# Nanobody swaps against a DUF2116 Zn-ribbon protein

The target is a DUF2116 family Zn-ribbon domain-containing protein from Bacteroidota.

Target sequence: MEKRICLFCNEAINGRSDKKFCSDLCRNAHNNKLNSNENNYVRNLILMLRKNRRILQHVLTTDKITLAKQKLLDLGFNFKYITHTQITRNGHQYNYCFEYGYMLLDSGLVLVVKKQIESEHKS

Starting nanobody, numbered sequentially rather than by an antibody scheme: QVQLVESGGGLVQAGDSLRLSCAASGLTSYIEAMGWFRQAPGREREFVASIDIGSGPTYGTDSVKGRFAISRDNAKNTMYLQMNSLKPEDTAVYYCAAVVDPEDEPVREYWGQGTQVTVSS

Modelled complex:
Amino acid sequence: MEKRICLFCNEAINGRSDKKFCSDLCRNAHNNKLNSNENNYVRNLILMLRKNRRILQHVLTTDKITLAKQKLLDLGFNFKYITHTQITRNGHQYNYCFEYGYMLLDSGLVLVVKKQIESEHKS
Amino acid sequence: QVQLVESGGGLVQAGDSLRLSCAASGLTSYIEAMGWFRQAPGREREFVASIDIGSGPTYGTDSVKGRFAISRDNAKNTMYLQMNSLKPEDTAVYYCAAVVDPEDEPVREYWGQGTQVTVSS
């Protein structure tokens, strides 16, 4: 008779054929490990996006600023991590890290902006 | 519409200085930034230095840091590039560019015709 193997400890499982773990301890440890790995992945992605956001916030001393692409790279900006894009009425694409965005210009300069956050209505 | 006219190029020897000027005319009130770019024969155009007109920060590429300084004259809509300790590797056509961002129109970049800088050893 072929023995089934616990998904966490790799020991033999006794009992029902649909049992995936040899004990409640192994099931709980497996689920805790999966949740930790998923949380670490999401957390690391969010940290990269937040770093990009802080860099854009740091350079944006006025309503908008234009600077060299290399300046952002020197500060550690990673152009691969954005939250979303927005295409303006005139066809220009802004890439956003949360409320801060940028547009790459043909020259290699970068225009940095902050998205206006809607005000709450008072009633 | 913005027009840019570069001046101040020429033939110099290594170690010399030159000052390039870029005069902007036309609809200059929407200029957000200006910059200097250069192109040597057989190479792609490369960034040299830029200045943000509104807030004032400048940035120069690593190969010119400490030697070149970008500045502007607010009253005359003129940008300068002070080039010190020139090297033969700085030989190129230097172009001025302006980024124009009007409120309800697309962002546009305007270019000058270029000025030649030649540095002999």

All structures and effects on binding here are computed predictions, plausible but not measured.

## Met34→Leu, Ser55→Ala and Val100→Ile

When these swaps are applied to the starting nanobody, binding is predicted to weaken sharply, so the parent sequence stays as it is. In CDR2, Ser55 only grazes target Thr61, Thr62 and Ile65, whereas alanine rests against Ile65. Binder positions 34 and 100 make no lasting target contact before or after.

Elsewhere, binder Asp101 gains packing and a backbone hydrogen bond with target Lys64, and binder Asp62 moves away from the like charge of target Asp74. However, binder Tyr59 and Glu109 lose their packing on target Lys71 and Ser107, respectively. These shifts do not clearly explain so large a loss.

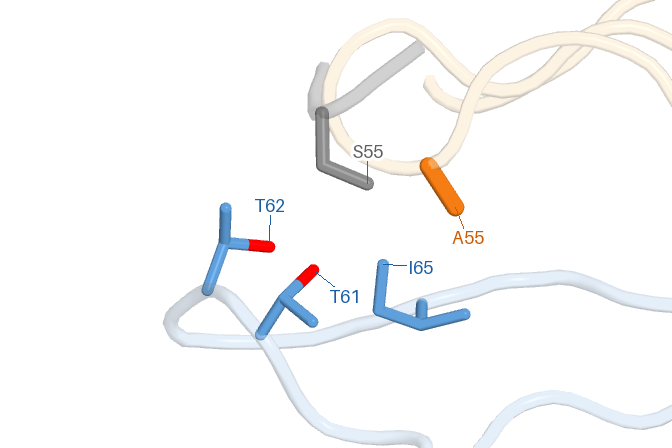
Ser55→Ala beside target Thr61, Thr62 and Ile65, with the old side chain gray, the new one orange and target residues blue. In every panel, a dashed line is a polar contact in that particular model; a bond that most other predictions lack is treated as absent in the text.

## Ala33→Pro, Asp52→Thr and Tyr59→Phe

The predicted binding call for this mutant is a large loss, and it is dropped. In the parent sequence, Ala33 in CDR1 sits against target Thr66. In CDR2, Asp52 touches target Ile65 and hydrogen-bonds to the Thr66 backbone, while Tyr59 leans on target Lys71.

The mutant cannot be placed reliably on the target. Proline may distort CDR1, or threonine may miss the hydrogen bond, but their effects cannot be separated.

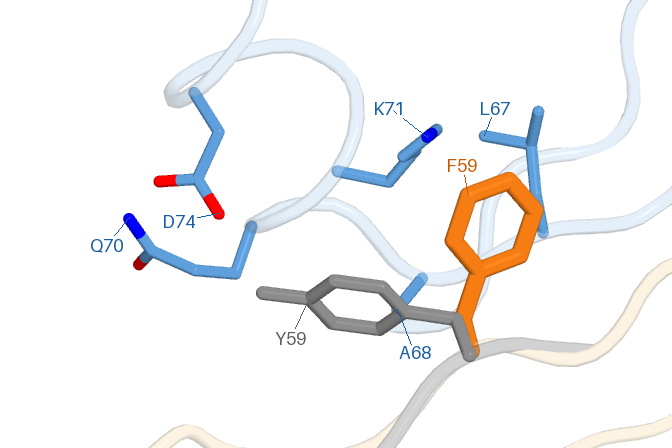
Tyr59→Phe, overlaid on the parent's pose, near target Leu67, Ala68, Gln70, Lys71 and Asp74.

## Glu32→Asn and Asp101→Ile

The computed verdict on this pair is an improved binder, which becomes the parent sequence. Glu32 in CDR1 and Asp101 in CDR3 both start in salt bridges with target Lys64. After the swaps, Asn32 hydrogen-bonds to target Thr66, and Ile101 lies against target Lys64 and Leu111.

Exposed salt bridges often contribute little, because water already solvates the charges well. Covering the leucine and the lysine's hydrocarbon stem may be worth more, although neither swap can be credited alone.

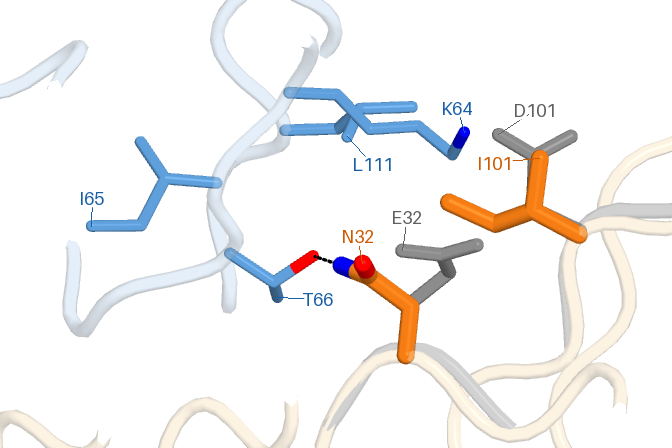
Glu32→Asn and Asp101→Ile with target Lys64, Ile65, Thr66 and Leu111.

## Pro57→Lys, Pro102→Ser and Glu105→Ser

The modeled complex suggests that these swaps tighten binding, and all three are carried forward. Pro57 in CDR2 only brushes target Ile65, while the longer lysine reaches target Thr61. In CDR3, position 105 goes from a glancing contact with target Asn90 to a backbone hydrogen bond, and position 102 has no stable contact either way.

Binder Tyr59 also settles onto target Leu67, giving up packing on target Ala68 and Gln70 and a hydrogen bond to Asp74. Removing the prolines may let the loops fit better, but the source of the gain is not isolated.

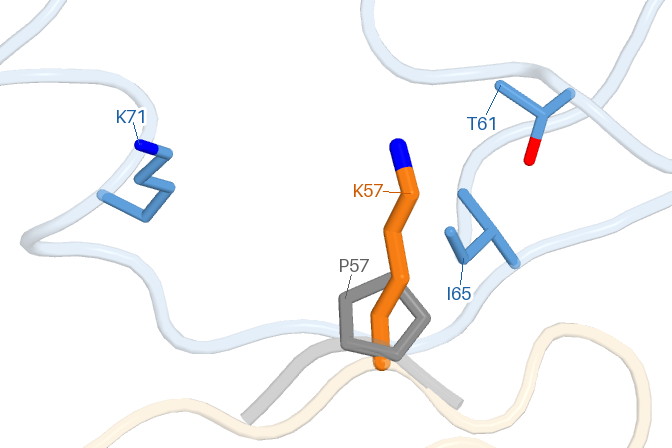
Pro57→Lys with target Thr61, Ile65 and Lys71.

## Pro106→Leu

The predicted outcome for this CDR3 swap is a gain of affinity, and Leu106 joins the parent sequence. Proline contacts target Asn90 and His92, whereas leucine packs only against Asn90. The backbone hydrogen bond to that asparagine passes from binder Ser105 to Asp104.

Since leucine gains no new partner, the benefit plausibly comes from a backbone freed of the proline ring.

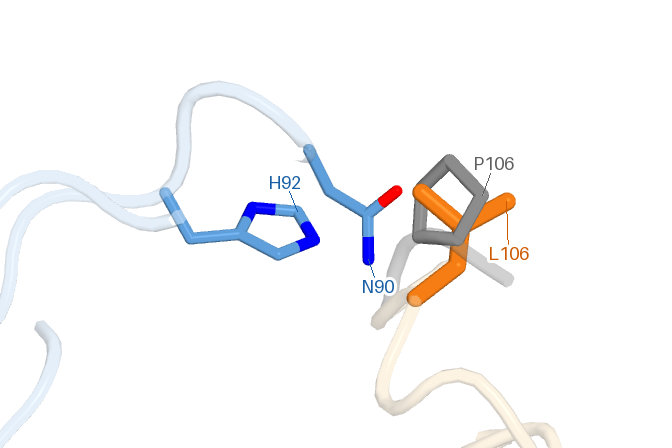
Pro106→Leu with target Asn90 and His92.

## Asp52→Tyr, Ile101→Phe and Leu106→Arg

With these swaps applied, binding is expected to weaken greatly, and the parent sequence is kept. The original residues all touch the target: Asp52 at Ile65 and Thr66, Ile101 at Lys64 and Leu111, and Leu106 at Asn90.

No dependable bound arrangement emerges for the mutant. Every replacement is larger, so crowding is a reasonable guess, though its location is unknown.

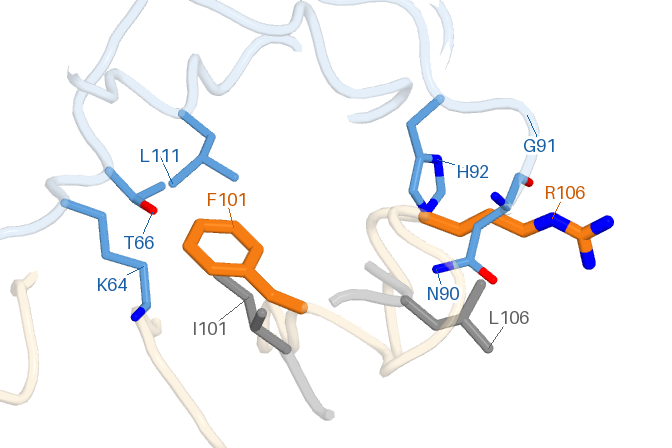
Ile101→Phe and Leu106→Arg, overlaid on the parent's pose, near target Lys64, Thr66, Asn90, His92 and Leu111.

## Asp104→Gly

The computed binding call here is essentially no change, and the swap is not adopted. Both residues at this CDR3 position make a backbone hydrogen bond to target Asn90. A main-chain bond needs no particular side chain, which probably explains why the carboxylate is dispensable.

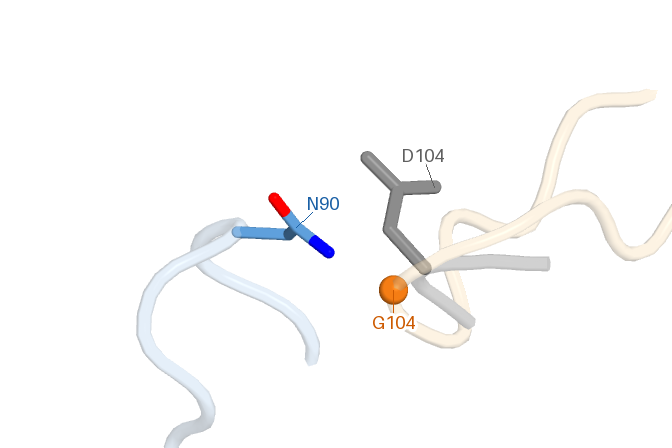
Asp104→Gly with target Asn90.

## Ala33→Leu

The predicted verdict on this mutant is a severely impaired binder, so alanine stays. Its methyl group fits against target Thr66, while with leucine the nanobody finds no convincing position on the target. This lone swap suggests that CDR1 has too little room here for a large, branched side chain.

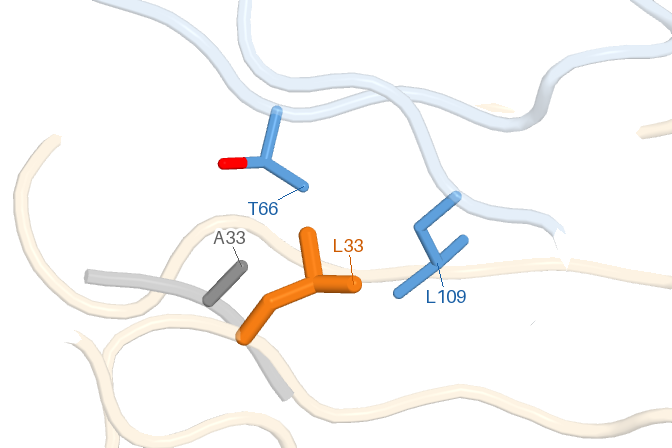
Ala33→Leu with target Thr66 and Leu109.

## Gly54→Asn

The modeled complex suggests that this swap leaves binding about the same, and the parent sequence keeps glycine. Either residue only skims target Thr62. This part of CDR2 appears to lie at the rim, where an added amide neither clashes nor finds a partner.

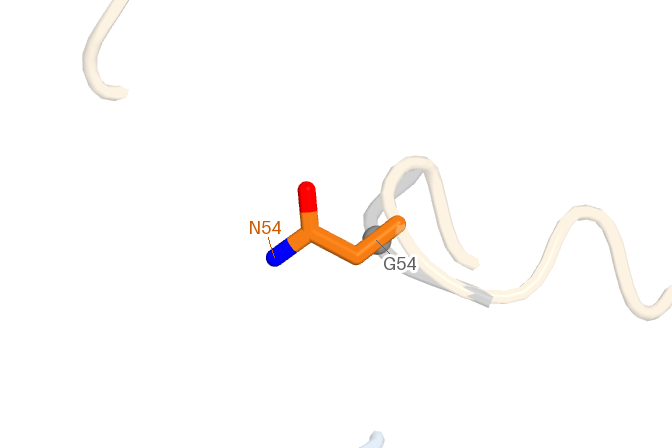
Gly54→Asn, with no target residue close enough to be drawn.

## Ala33→Gly, Ser55→Met and Tyr59→Phe

For this trio, the predicted outcome is a loss of affinity, and none is retained. Gly33 all but loses contact with target Thr66. Met55 lies against target Thr61 and Thr62, which serine only grazes, and Phe59 keeps target Lys71 while trading Leu67 for Ala68 and Gln70.

Binder Asn32 gains hydrogen bonds to the target backbone at Lys64 and Thr66, and binder Val99 now touches that threonine, but binder Asp52 loses its bond to it. A disturbed fit around target Thr66 may outweigh the added contacts.

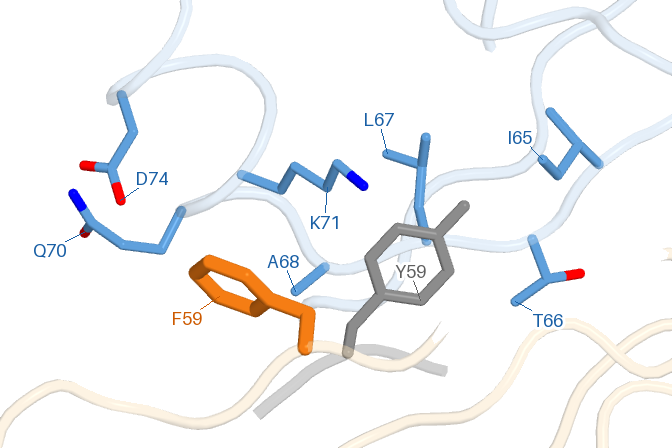
Tyr59→Phe with nearby target residues, including Leu67, Ala68, Gln70 and Lys71.

## Ala33→Thr and Val107→Leu

When both swaps are made, predicted binding falls steeply, so the parent sequence stands. Ala33 normally meets target Thr66, while Val107 in CDR3 nestles against target His92 and Met103 and makes a backbone hydrogen bond to the histidine.

The mutant's placement is too uncertain to read contacts from. Both swaps add bulk at positions that may already be snug.

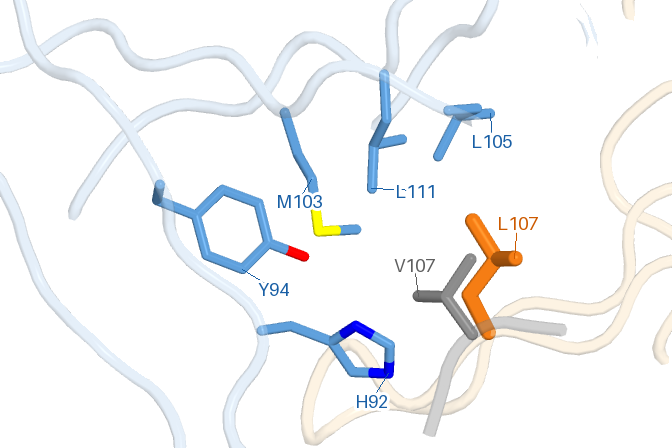
Val107→Leu with target His92, Tyr94, Met103, Leu105 and Leu111.

## Asp52→Asn

The call for this swap is no real change in predicted binding, and aspartate stays. Asn52 preserves the contact with target Ile65 and the hydrogen bond to the Thr66 backbone, and adds packing on Thr66. Binder Val107 also reaches target Leu111, and binder Glu109 no longer sits near the like charge of target Asp106.

These extras bring no evident benefit. Size and hydrogen bonding seem to matter more than charge at position 52.

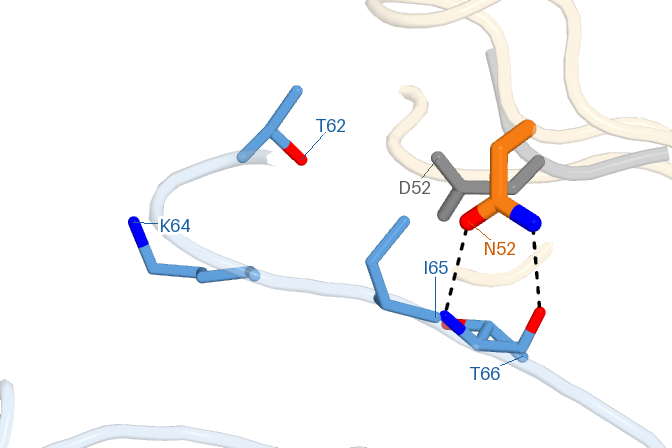
Asp52→Asn with target Thr62, Lys64, Ile65 and Thr66.

## Ser55→Phe

This mutant's computed verdict is an impaired binder, and it is set aside. The ring presses on target Thr61 and Thr62, which serine hardly reaches. More contact does not explain a loss, though a bulky hydrophobic group may be a poor match for this polar loop.

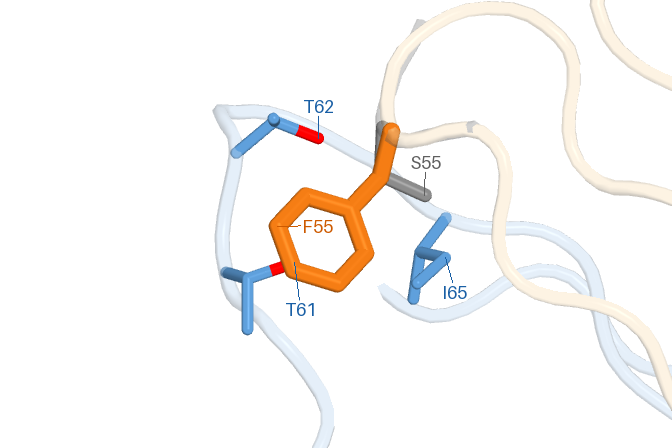
Ser55→Phe with target Thr61, Thr62 and Ile65.

## Ala33→Thr and Tyr59→Phe

The modeled complex suggests that this pair loosens binding, so neither swap is kept. Thr33 still meets target Thr66, and Phe59 retains target Leu67 and Lys71 while adding Ile65.

The contacts do not account for the decline. Threonine's branch may fit awkwardly, or the tyrosine hydroxyl may be missed.

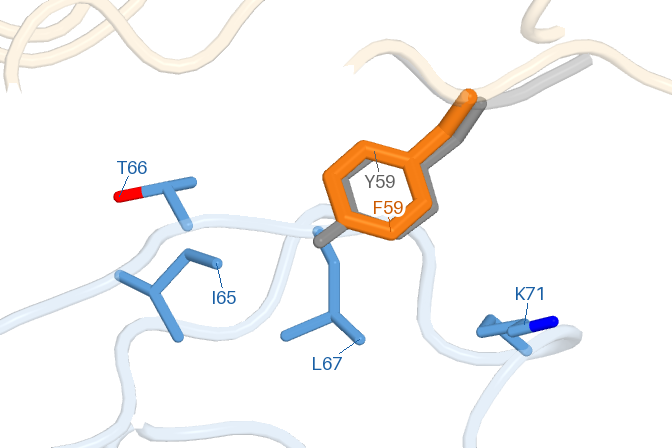
Tyr59→Phe with target Ile65, Thr66, Leu67 and Lys71.

## Asp104→Asn

The predicted outcome is no appreciable change in affinity, and the parent sequence is unaltered. The backbone hydrogen bond to target Asn90 survives, as it does with glycine, supporting the idea that this position works through its main chain.

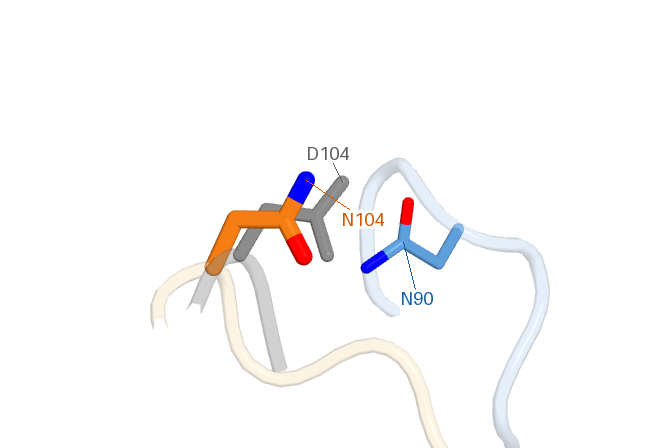
Asp104→Asn with target Asn90.

## Ser55→Phe, Val99→Leu and Ser105→His

Once these swaps are applied, binding is expected to be far weaker, and the mutant is discarded. In the parent sequence, Val99 in CDR3 rests on target Leu105. Binder Ser55 lightly touches the target around Thr61, as binder Ser105 does at Asn90 and His92.

No trustworthy complex is obtained. Phe55 is already unfavorable alone, and the deeper loss suggests that one or both CDR3 swaps add to the cost.

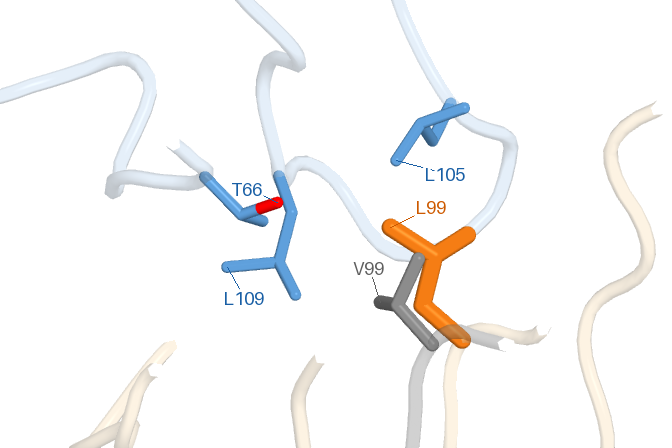
Val99→Leu with target Thr66, Leu105 and Leu109.

## Thr28→Ile, Asn32→Asp and Ala33→Gly

The predicted binding call for these CDR1 swaps is a loss, and the parent sequence remains. Position 28 has no persistent target contact in either form. Asp32 exchanges the hydrogen bond to target Thr66 for packing and a salt bridge with target Lys64, while Gly33 scarcely reaches the threonine. Binder Tyr59 leaves target Leu67 for Ala68, Gln70 and a hydrogen bond to Asp74.

Reduced contact with target Thr66 is a plausible cause, though no single swap can be blamed.

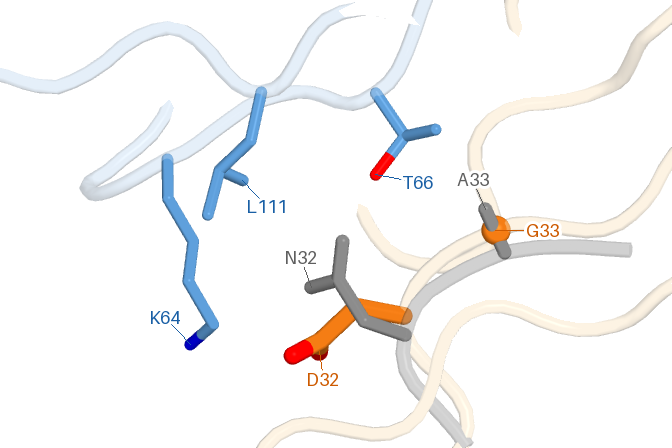
Asn32→Asp and Ala33→Gly with target Lys64, Thr66 and Leu111.

## The final design and what the target favors

The best design carries Glu32→Asn, Pro57→Lys, Asp101→Ile, Pro102→Ser, Glu105→Ser and Pro106→Leu. It is predicted to bind far better than the starting nanobody, with a confidently modeled interface.

Final sequence: QVQLVESGGGLVQAGDSLRLSCAASGLTSYINAMGWFRQAPGREREFVASIDIGSGKTYGTDSVKGRFAISRDNAKNTMYLQMNSLKPEDTAVYYCAAVVISEDSLVREYWGQGTQVTVSS

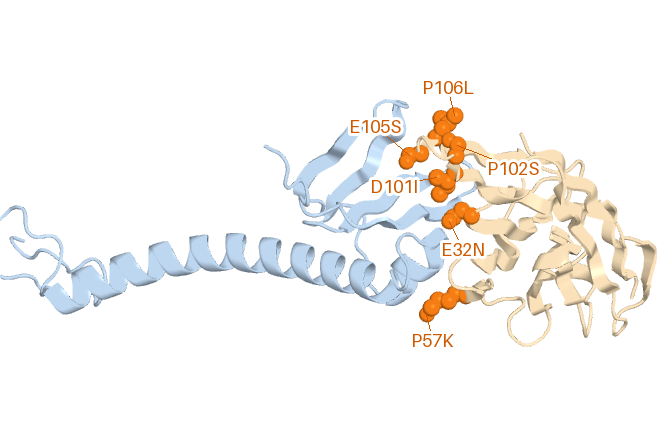
The final complex, with the target pale blue, the binder pale orange and side chains that differ from the start as orange spheres.

The predictions favor a close fit along target Lys64 to Thr66. On the binder, that means alanine at 33, a compact hydrogen-bonding aspartate or asparagine at 52, and neutral Asn32 paired with hydrophobic Ile101 in place of two acids. Near target Asn90, they favor leucine over proline at binder position 106, while 104 accepts aspartate, asparagine or glycine. Lys57, Ser102 and Ser105 are favored as a group.

The rest of the modeled interface comes from unchanged binder residues. Framework Phe37, Phe47 and Trp111 cover target Ala68, Ser107 and Leu109, and binder Tyr59 lies on target Leu67 and Lys71. In CDR3, Val99 and Val107 meet target Leu105, His92 and Met103, and Glu109 hydrogen-bonds to the target loop at Asp106 and Ser107.

The clearest things to avoid are leucine at binder position 33 and phenylalanine at 55. Other replacements for Ala33, Phe59, and bulkier residues at 52, 99, 101 and 107 are disfavored too, but are seen only in combinations. Overall, the predictions reward side chains that fit the available space, and extra contact alone is no guarantee of a gain.